Mutating a nanobody against the probable GTP-binding protein EngB

This site on EngB, a probable GTP-binding protein from Gammaproteobacteria, mixes charged and hydrophobic side chains across helices and loops. A nanobody must cover the greasy parts without stranding charges that lose their water on binding. All structures and effects here come from computation, and none from experiment.

Target: MSQYPKAKFIQSANNSDQFVRDIGAEVCFVGRSNSGKSSAINVIVNRRQFARTSKTPGRTQLVNFFELEENKRLVDLPGYGFALVSNSKKKHWGQILTHYFENRKSLHGVFMIIDIRRGLSEYDLDMLSISKFQKIPVHILMTKSDKLKRGEAKKRLLVLKSELEKSITVQLFSSLNREGLDEARMTLDGLLREEIKQKT

Starting nanobody: QVQLVESGGGLVQAGGSLRLSCAASGSISGLEDMGWYRQAPGKERELVAAIDTFDGSTYYADSVKGRFTISRDNAKNTVYLQMNSLKPEDTAVYYCAANKSLLSENYWGQGTQVTVSS

Predicted structure:
Amino acid sequence: MSQYPKAKFIQSANNSDQFVRDIGAEVCFVGRSNSGKSSAINVIVNRRQFARTSKTPGRTQLVNFFELEENKRLVDLPGYGFALVSNSKKKHWGQILTHYFENRKSLHGVFMIIDIRRGLSEYDLDMLSISKFQKIPVHILMTKSDKLKRGEAKKRLLVLKSELEKSITVQLFSSLNREGLDEARMTLDGLLREEIKQKT
Amino acid sequence: QVQLVESGGGLVQAGGSLRLSCAASGSISGLEDMGWYRQAPGKERELVAAIDTFDGSTYYADSVKGRFTISRDNAKNTVYLQMNSLKPEDTAVYYCAANKSLLSENYWGQGTQVTVSS
């Protein structure tokens, strides 16, 4: 139901001049490297290798734009792991992120991907602060839930919900066994089709 | 504040080995990544190797992959760089780095000189 059979890659951007035209609606995906972000994207969209996995900091820091349907996009932001990349690349990544979140009018929400075993990293907290300041909705996927027993995974979900503002939504997710896939697709679809009246 | 103290640099013949150490102290709670940069004269400082402080995932620059190994002793909050099969091109000041935040600067050590003679 929430799969996107016409999904296709549009382009990569190395700077804001290369962003896709800012019309319609989009949801960006963020997460620390190795959080399972690329795997989650591929499962949600029902495509193999739709989003590329990269574990090499400083190698390629591209923003990848995918069209899910006409004027509805998924934006794969560079993973924010190993922020020890070169000073110039760290500065460049920060400028792209800042420009994107501050100026992107079609950005309707953020899917934040975290590994359930790690929980929220300091980098994730920084991203939450940016999203709150810009009043952009955040939906958290606690990935790799299959790595924990069901009771422990549910306990971690409830603890995280209790620590976050009620406006932030959270769910369990597993790319391996597809847990939470329908919920994730419904949330993504809702953000992409939601009429923007007031985001306050 | 985070303080990083490096040791283990020196002069070595090409083909030799050195082991660098970096001990972290101070407000080290919440460090996300630690690693090593190097800077040769007239060149930009470049990332050589990094390690995720939670799951131990590693990164290596292409120029050192297969020759250098980064590791961490969590109990001592110390990161090591084992450098094998050293080449004259590896000559540089090596800096330990650590990071807590996407948008703030790294914490840096003082640097330790590594010189590889041919």

Numbering runs sequentially along each chain, with no antibody scheme. Mutated residues belong to the binder, and the partners they touch to the target. Each variant is compared with the parent sequence, the best design so far.

1. Leu31→Ile + Leu103→Phe. Leu31 in CDR1 has no lasting contact, while Leu103 in CDR3 rests against Ile130. Given these mutations, the variant is expected to surpass the parent sequence in binding, and both carry forward. Ile31 still has no steady partner, whereas Phe103 lies against Gly94, Leu97 and Asp126. A flat ring may suit the space beside a helical glycine, though neither mutation is tested alone.

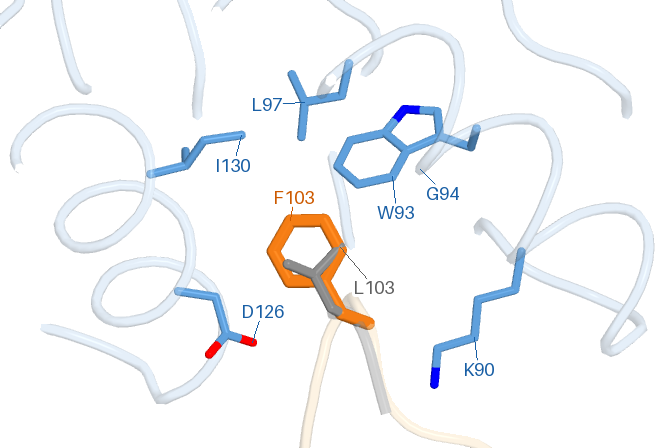
Leu103→Phe near target Gly94, Leu97 and Asp126, with the old side chain gray, the new one orange and target residues blue. Only one of the repeated predictions is pictured each time, with dashes for its possible hydrogen bonds; the discussion ignores those that don't recur across predictions.

2. Leu102→Tyr. This CDR3 leucine nestles among Tyr80, Trp93, Tyr123, Asp126 and Met127, and its backbone hydrogen-bonds to Asp126. Predicted engagement of the target wanes sharply. No reliable binding geometry emerges, perhaps because this largely hydrophobic pocket cannot house a longer ring with a polar tip.

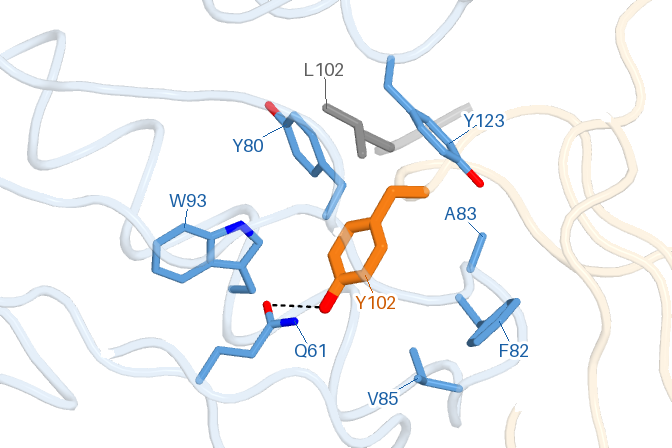
Leu102→Tyr with target Tyr80, Phe82, Trp93 and Tyr123.

3. Gly30→Ile + Ser101→Arg. Gly30 in CDR1 grazes Glu122; Ser101 in CDR3 hydrogen-bonds to Asp126 and, through its backbone, to Lys90. Modelled binding is far worse than that of the parent sequence. Ile30 remains marginal, while Arg101 keeps the backbone bond and forms a salt bridge with Asp126. These contacts do not explain the loss.

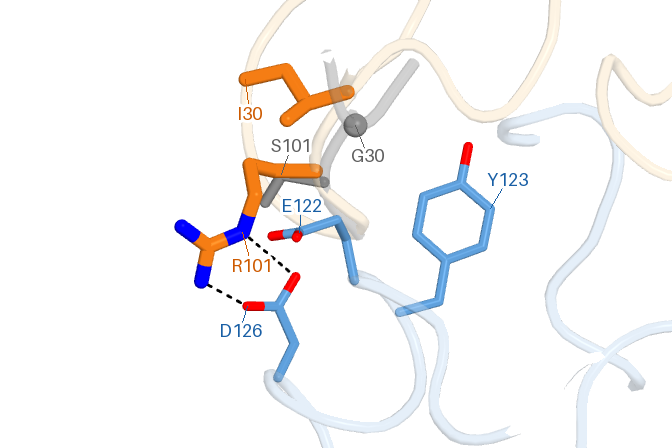
Ser101→Arg and Gly30→Ile with target Glu122, Tyr123 and Asp126.

4. Asp52→Val + Glu105→Thr. Asp52 in CDR2 forms salt bridges with Arg32 and Arg118, and Glu105 in CDR3 brushes Asn87 and Lys90. The pair is predicted to reduce binding greatly. Val52 only skims Arg32, as Thr105 does Lys90. Removing a carboxylate shared by two arginines is the likelier cause, although the effects are not separated.

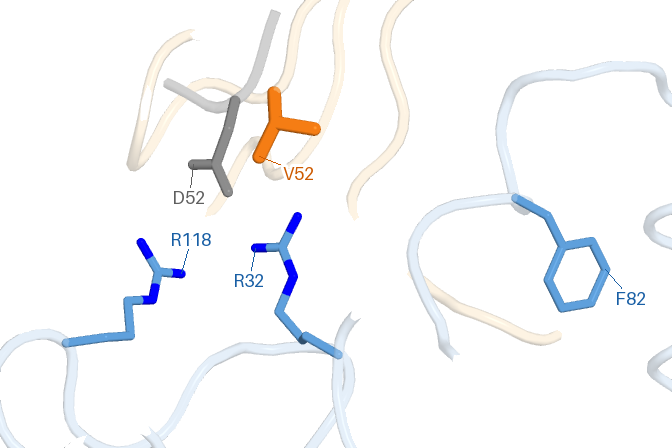
Asp52→Val with target Arg32, Phe82 and Arg118.

5. Asp52→Gly + Leu102→Asn + Phe103→Leu. The old residues supply, respectively, two arginine salt bridges, the pocket contacts around Tyr80, and the ring against Gly94 and Leu97. The variant is expected to fall far short of the parent sequence in binding. It cannot be placed on the target with confidence. Lost charge pairing, a polar amide in a greasy pocket and the missing ring could each contribute.

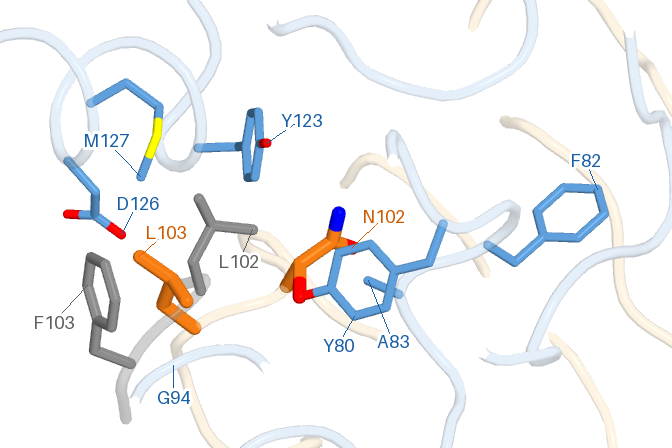
Leu102→Asn and Phe103→Leu with target Tyr80, Gly94, Tyr123 and Met127.

6. Tyr59→Thr + Asn99→Ser + Glu105→Asp. Tyr59 in CDR2 leans on Pro57 and Phe82. Asn99 in CDR3 hydrogen-bonds to Lys90 and Tyr123, and Glu105 lightly touches Asn87 and Lys90. Predicted engagement intensifies, and this variant becomes the parent sequence. Thr59 retains Pro57, Ser99 keeps both hydrogen bonds, and Asp105 settles against Asn87. The binder's Asp33 and Tyr37 now meet target Leu84, while contacts with Val85 lapse. Smaller side chains may let that stretch seat differently, but no single mutation can take the credit.

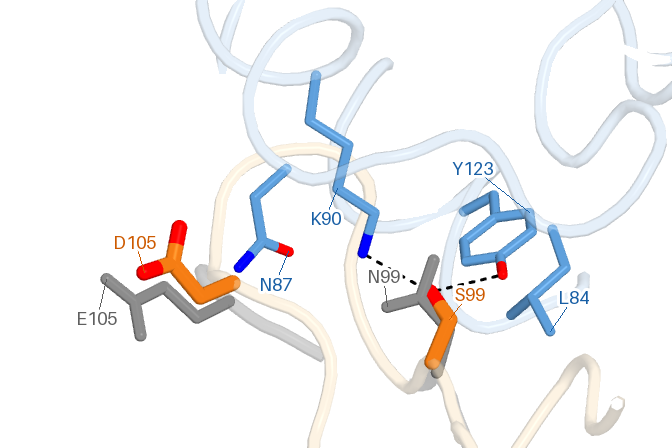
Asn99→Ser and Glu105→Asp with target Leu84, Asn87, Lys90 and Tyr123.

7. Ser99→Ile. The serine hydrogen-bonds to Lys90 and Tyr123. Computed binding is better than that of the parent sequence, so Ile99 is retained. It gives up both bonds and fits against Leu84 and Tyr123. In the binder's framework, Glu44 gains hydrogen bonds to Ser86 and Ser88, and Leu47 a backbone bond to Val85. Burying a compact hydrophobic group here seems worth more than the serine's polar contacts.

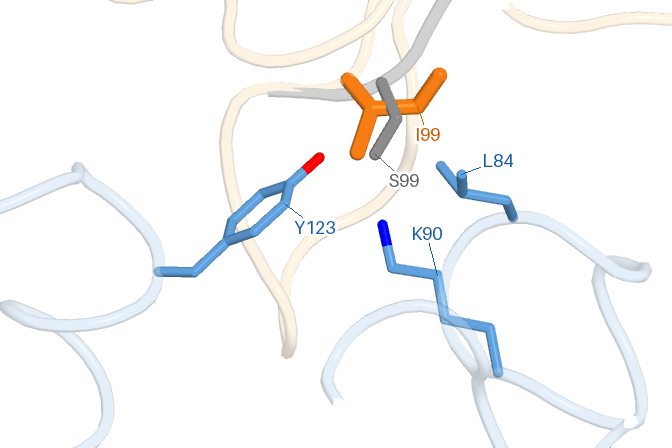
Ser99→Ile with target Leu84, Lys90 and Tyr123.

8. Lys100→Met + Leu102→Tyr. Lys100 in CDR3 just reaches Glu122 and Tyr123, while Leu102 now sits among Tyr80, Phe82, Tyr123 and Met127. The combination is predicted to cut binding steeply. Again no dependable complex is modelled. Tyr102 alone had that effect in variant 2, so it probably suffices here, and little can be said about Met100.

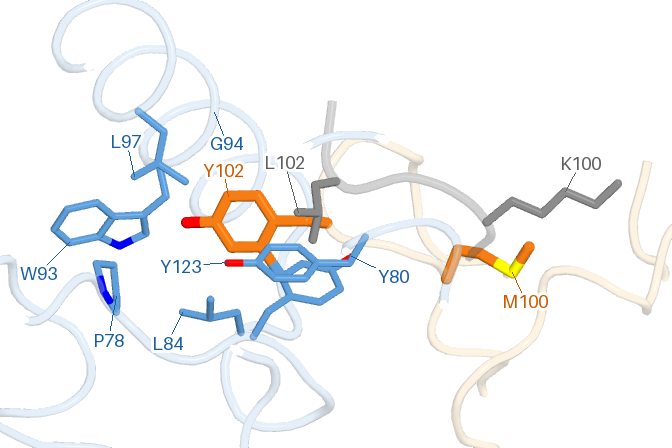
Leu102→Tyr and Lys100→Met with target Tyr80, Leu84, Trp93 and Tyr123.

9. Phe103→Gly. The ring currently covers Gly94, Asp126 and Met127. Given this mutation, the variant is expected to bind far less well than the parent sequence. Gly103 keeps only a faint contact with Asp126, and the binder's Ser101 and Glu44 lose side-chain hydrogen bonds. The ring probably both buries helical surface and steadies CDR3, which flexible glycine cannot do.

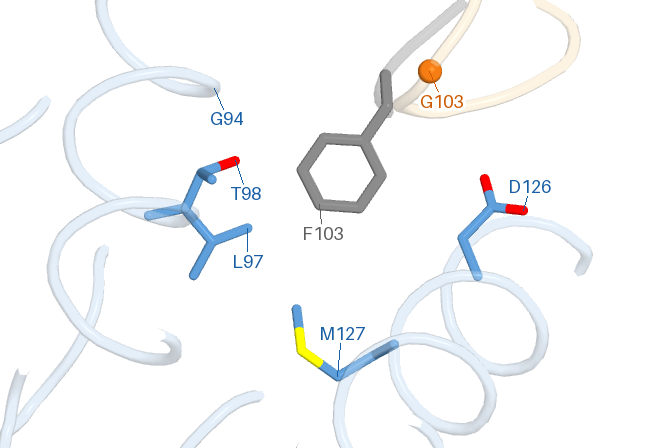
Phe103→Gly with target Gly94, Leu97, Asp126 and Met127.

10. Glu32→Tyr. This CDR1 glutamate pairs with Arg32 and Arg118, lies along Ser121, Glu122 and Tyr123, and hydrogen-bonds to the Glu122 backbone. Modelled engagement drops heavily. Tyr32 touches Arg118 and Ser121 and bonds to the Arg118 backbone, but its position loses both salt bridges and the nanobody shifts. A new bridge from binder Asp55 to Arg118 does not compensate, suggesting that the charge must be precisely placed.

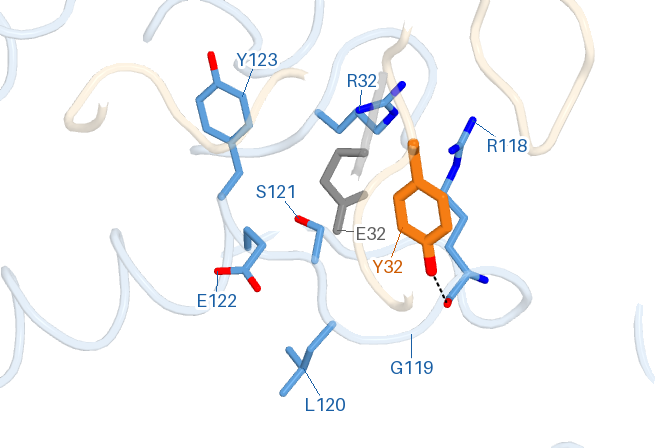
Glu32→Tyr with target Arg32, Arg118, Ser121, Glu122 and Tyr123.

11. Gly30→Tyr + Ser104→Tyr. Gly30 is in slight contact with Glu122, and the backbone of Ser104 in CDR3 bonds to Lys90. Predicted binding is worse than that of the parent sequence. Tyr30 rests on Glu122, and Tyr104 merely preserves the backbone bond. The binder loses its Glu44 bond to Ser86 and its Leu47 bond to Val85, while its Glu32 sits near the like-charged Glu122. These costs may outweigh the little that the rings add.

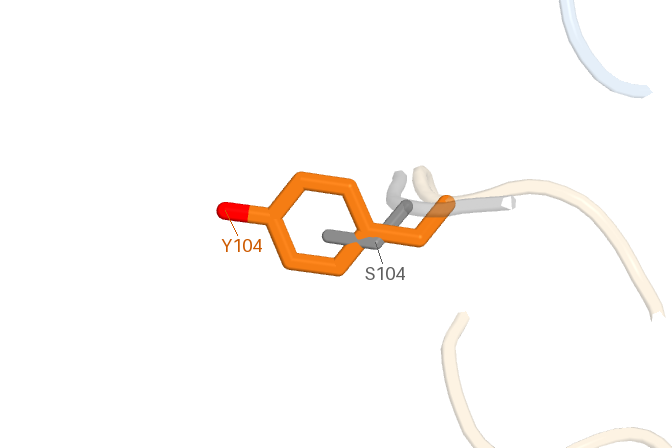
Ser104→Tyr, with no target residue close enough to be drawn.

12. Thr59→Tyr + Ile99→Leu. Thr59 touches Pro57, and Ile99 lies against Leu84 and Tyr123. Together the mutations are computed to reduce binding substantially. Tyr59 finds no stable partner, Leu99 turns to Phe82 and Ala83, and the binder's Leu47 loses Val85. Branching position may matter at 99 as much as hydrophobicity, but the tyrosine could share the blame.

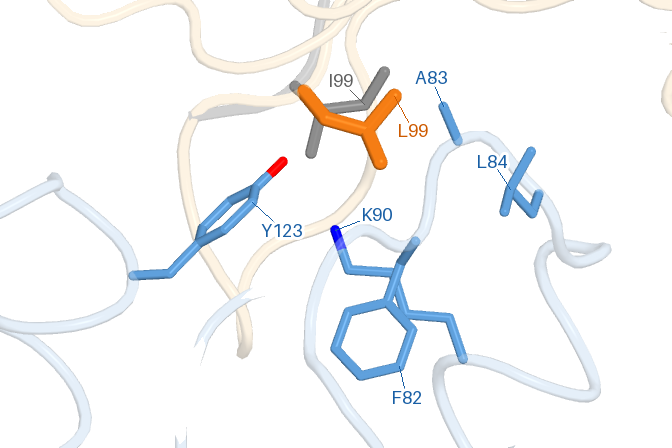
Ile99→Leu with target Phe82, Ala83, Leu84 and Tyr123.

13. Glu32→Asn + Ile99→Arg. Glu32 bridges the two arginines, and Ile99 contacts Leu84 and Tyr123. The variant is expected to fall well below the parent sequence in binding. Asn32 touches only Tyr123. Arg99 reaches Phe82, Tyr123 and the Gly81 backbone, but brings positive charge close to Lys90. Both lost attraction and added repulsion plausibly count.

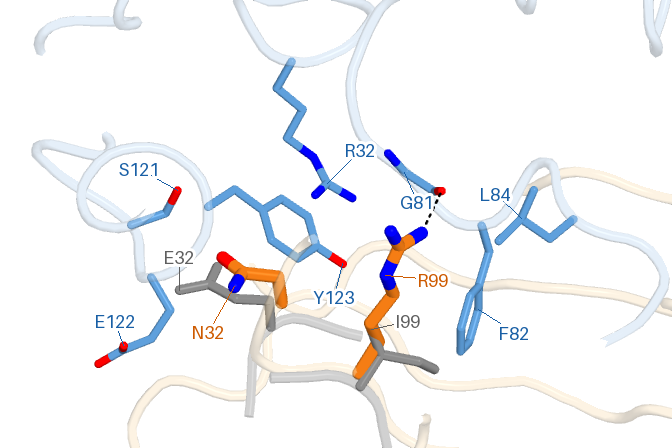
Glu32→Asn and Ile99→Arg with target Arg32, Gly81, Phe82 and Tyr123.

14. Thr59→Ile + Leu102→Val. Thr59 meets Pro57, while Leu102 contacts Tyr80, Phe82, Tyr123 and Met127. Predicted engagement wanes. Ile59 adds Leu84, and Val102 keeps the aromatic neighbours and the backbone bond to Asp126 but no longer reaches Met127. Valine may underfill the pocket, although Ile59 is not excluded as a cause.

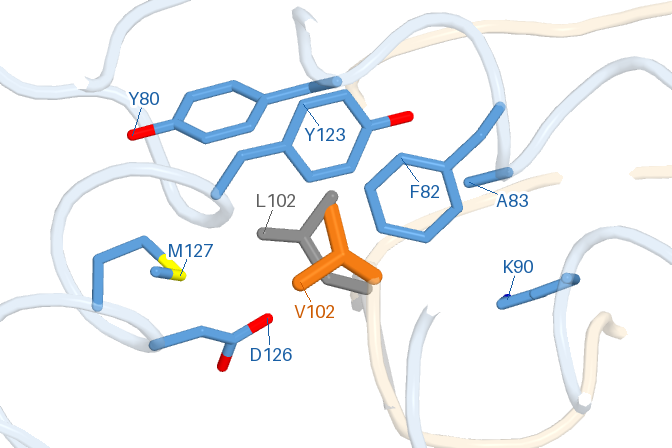
Leu102→Val with target Tyr80, Phe82, Tyr123, Asp126 and Met127.

15. Asp52→Phe + Leu102→Arg. Asp52 pairs with Arg32 and Arg118, and Leu102 occupies the aromatic pocket. Modelled binding is much worse than that of the parent sequence. No trustworthy arrangement of the two proteins results. Either removing the arginines' counter-charge or forcing a long cation into the pocket could be responsible.

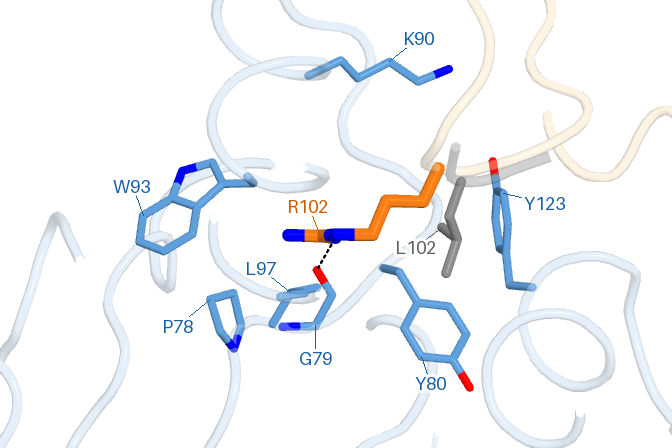
Leu102→Arg with target Tyr80, Lys90, Trp93 and Tyr123.

16. Asp33→Ile. This CDR1 aspartate forms a salt bridge with Arg32, hydrogen-bonds to Tyr123 and touches Leu84. The mutation is predicted to weaken binding severely. Ile33 gathers hydrophobic contacts with Phe82, Leu84 and Val85, but the nanobody moves and its Glu32 loses the bond to the Glu122 backbone. The aspartate's directional interactions apparently help fix the orientation.

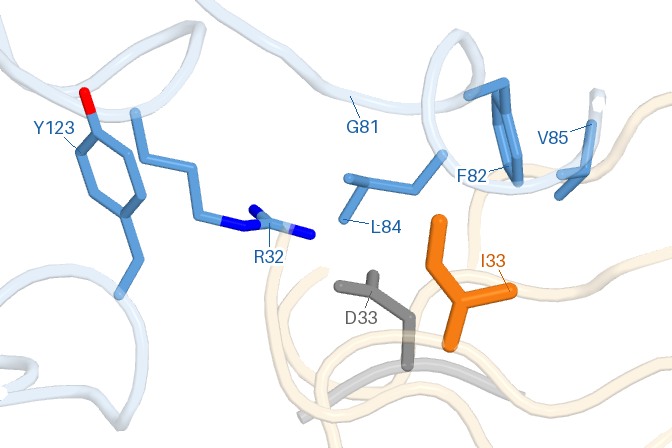
Asp33→Ile with target Arg32, Phe82, Leu84, Val85 and Tyr123.

17. Ile99→Trp. The isoleucine sits against Leu84 and Tyr123. Given this mutation, the variant is expected to trail the parent sequence by a wide margin in binding. Trp99 contacts Phe82 and Tyr123, while target Leu84 loses its contacts with binder positions 33, 37 and 99. The indole is probably too bulky for Leu84 to stay seated.

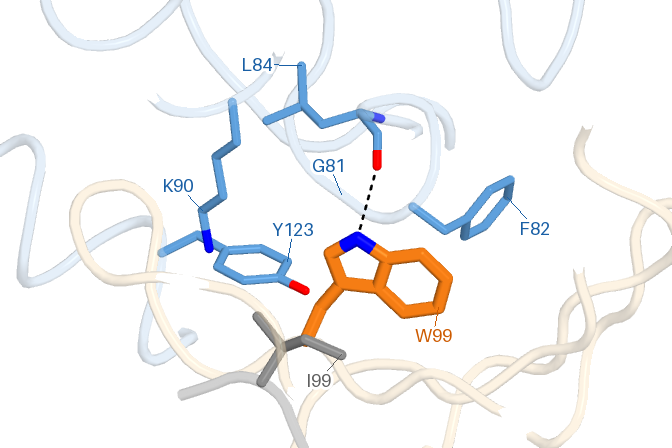
Ile99→Trp with target Phe82, Leu84, Lys90 and Tyr123.

The best design is variant 7, carrying Leu31→Ile + Tyr59→Thr + Asn99→Ile + Leu103→Phe + Glu105→Asp. Its interface is modelled with confidence, and it is predicted to bind far better than the starting nanobody.

Final sequence: QVQLVESGGGLVQAGGSLRLSCAASGSISGIEDMGWYRQAPGKERELVAAIDTFDGSTTYADSVKGRFTISRDNAKNTVYLQMNSLKPEDTAVYYCAAIKSLFSDNYWGQGTQVTVSS

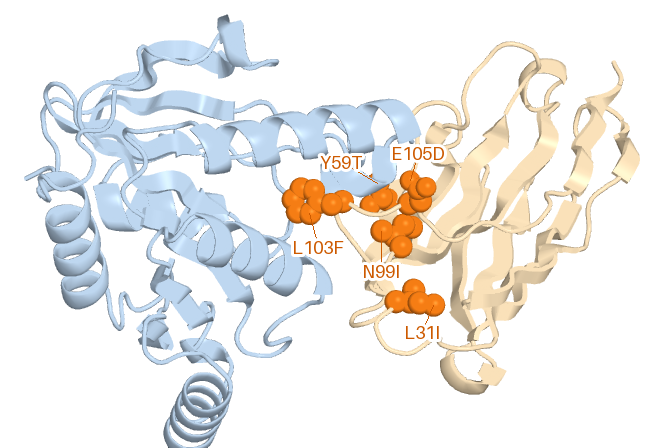
The final complex, with the target pale blue, the binder pale orange and side chains that differ from the start as orange spheres.

The predictions favor a binder that brings carboxylates to the target's arginines and closely fitted hydrophobic groups to the neighbouring helices. Binder Glu32, Asp33 and Asp52 all pair with target Arg32, and Glu32 and Asp52 also with Arg118. The evidence is strongest for positions 32 and 33, since 52 is never mutated alone. In CDR3, the preferred side chains are a compact, β-branched isoleucine at 99 against target Leu84 and Tyr123, leucine at 102 in the pocket around target Tyr80, and phenylalanine at 103 over target Gly94 and Met127. Binder Ser101 and framework Tyr37, Glu44 and Leu47 add supporting hydrogen bonds.

The predictions argue against neutralizing the acidic cluster, stripping the side chain from 103, or putting large aromatics at 99 or 102. Variants with arginine at 99, 101 or 102, or bulk at 30, also fare worse, though always alongside another mutation. A new contact or salt bridge is no guarantee of stronger predicted binding, especially when existing interactions are displaced.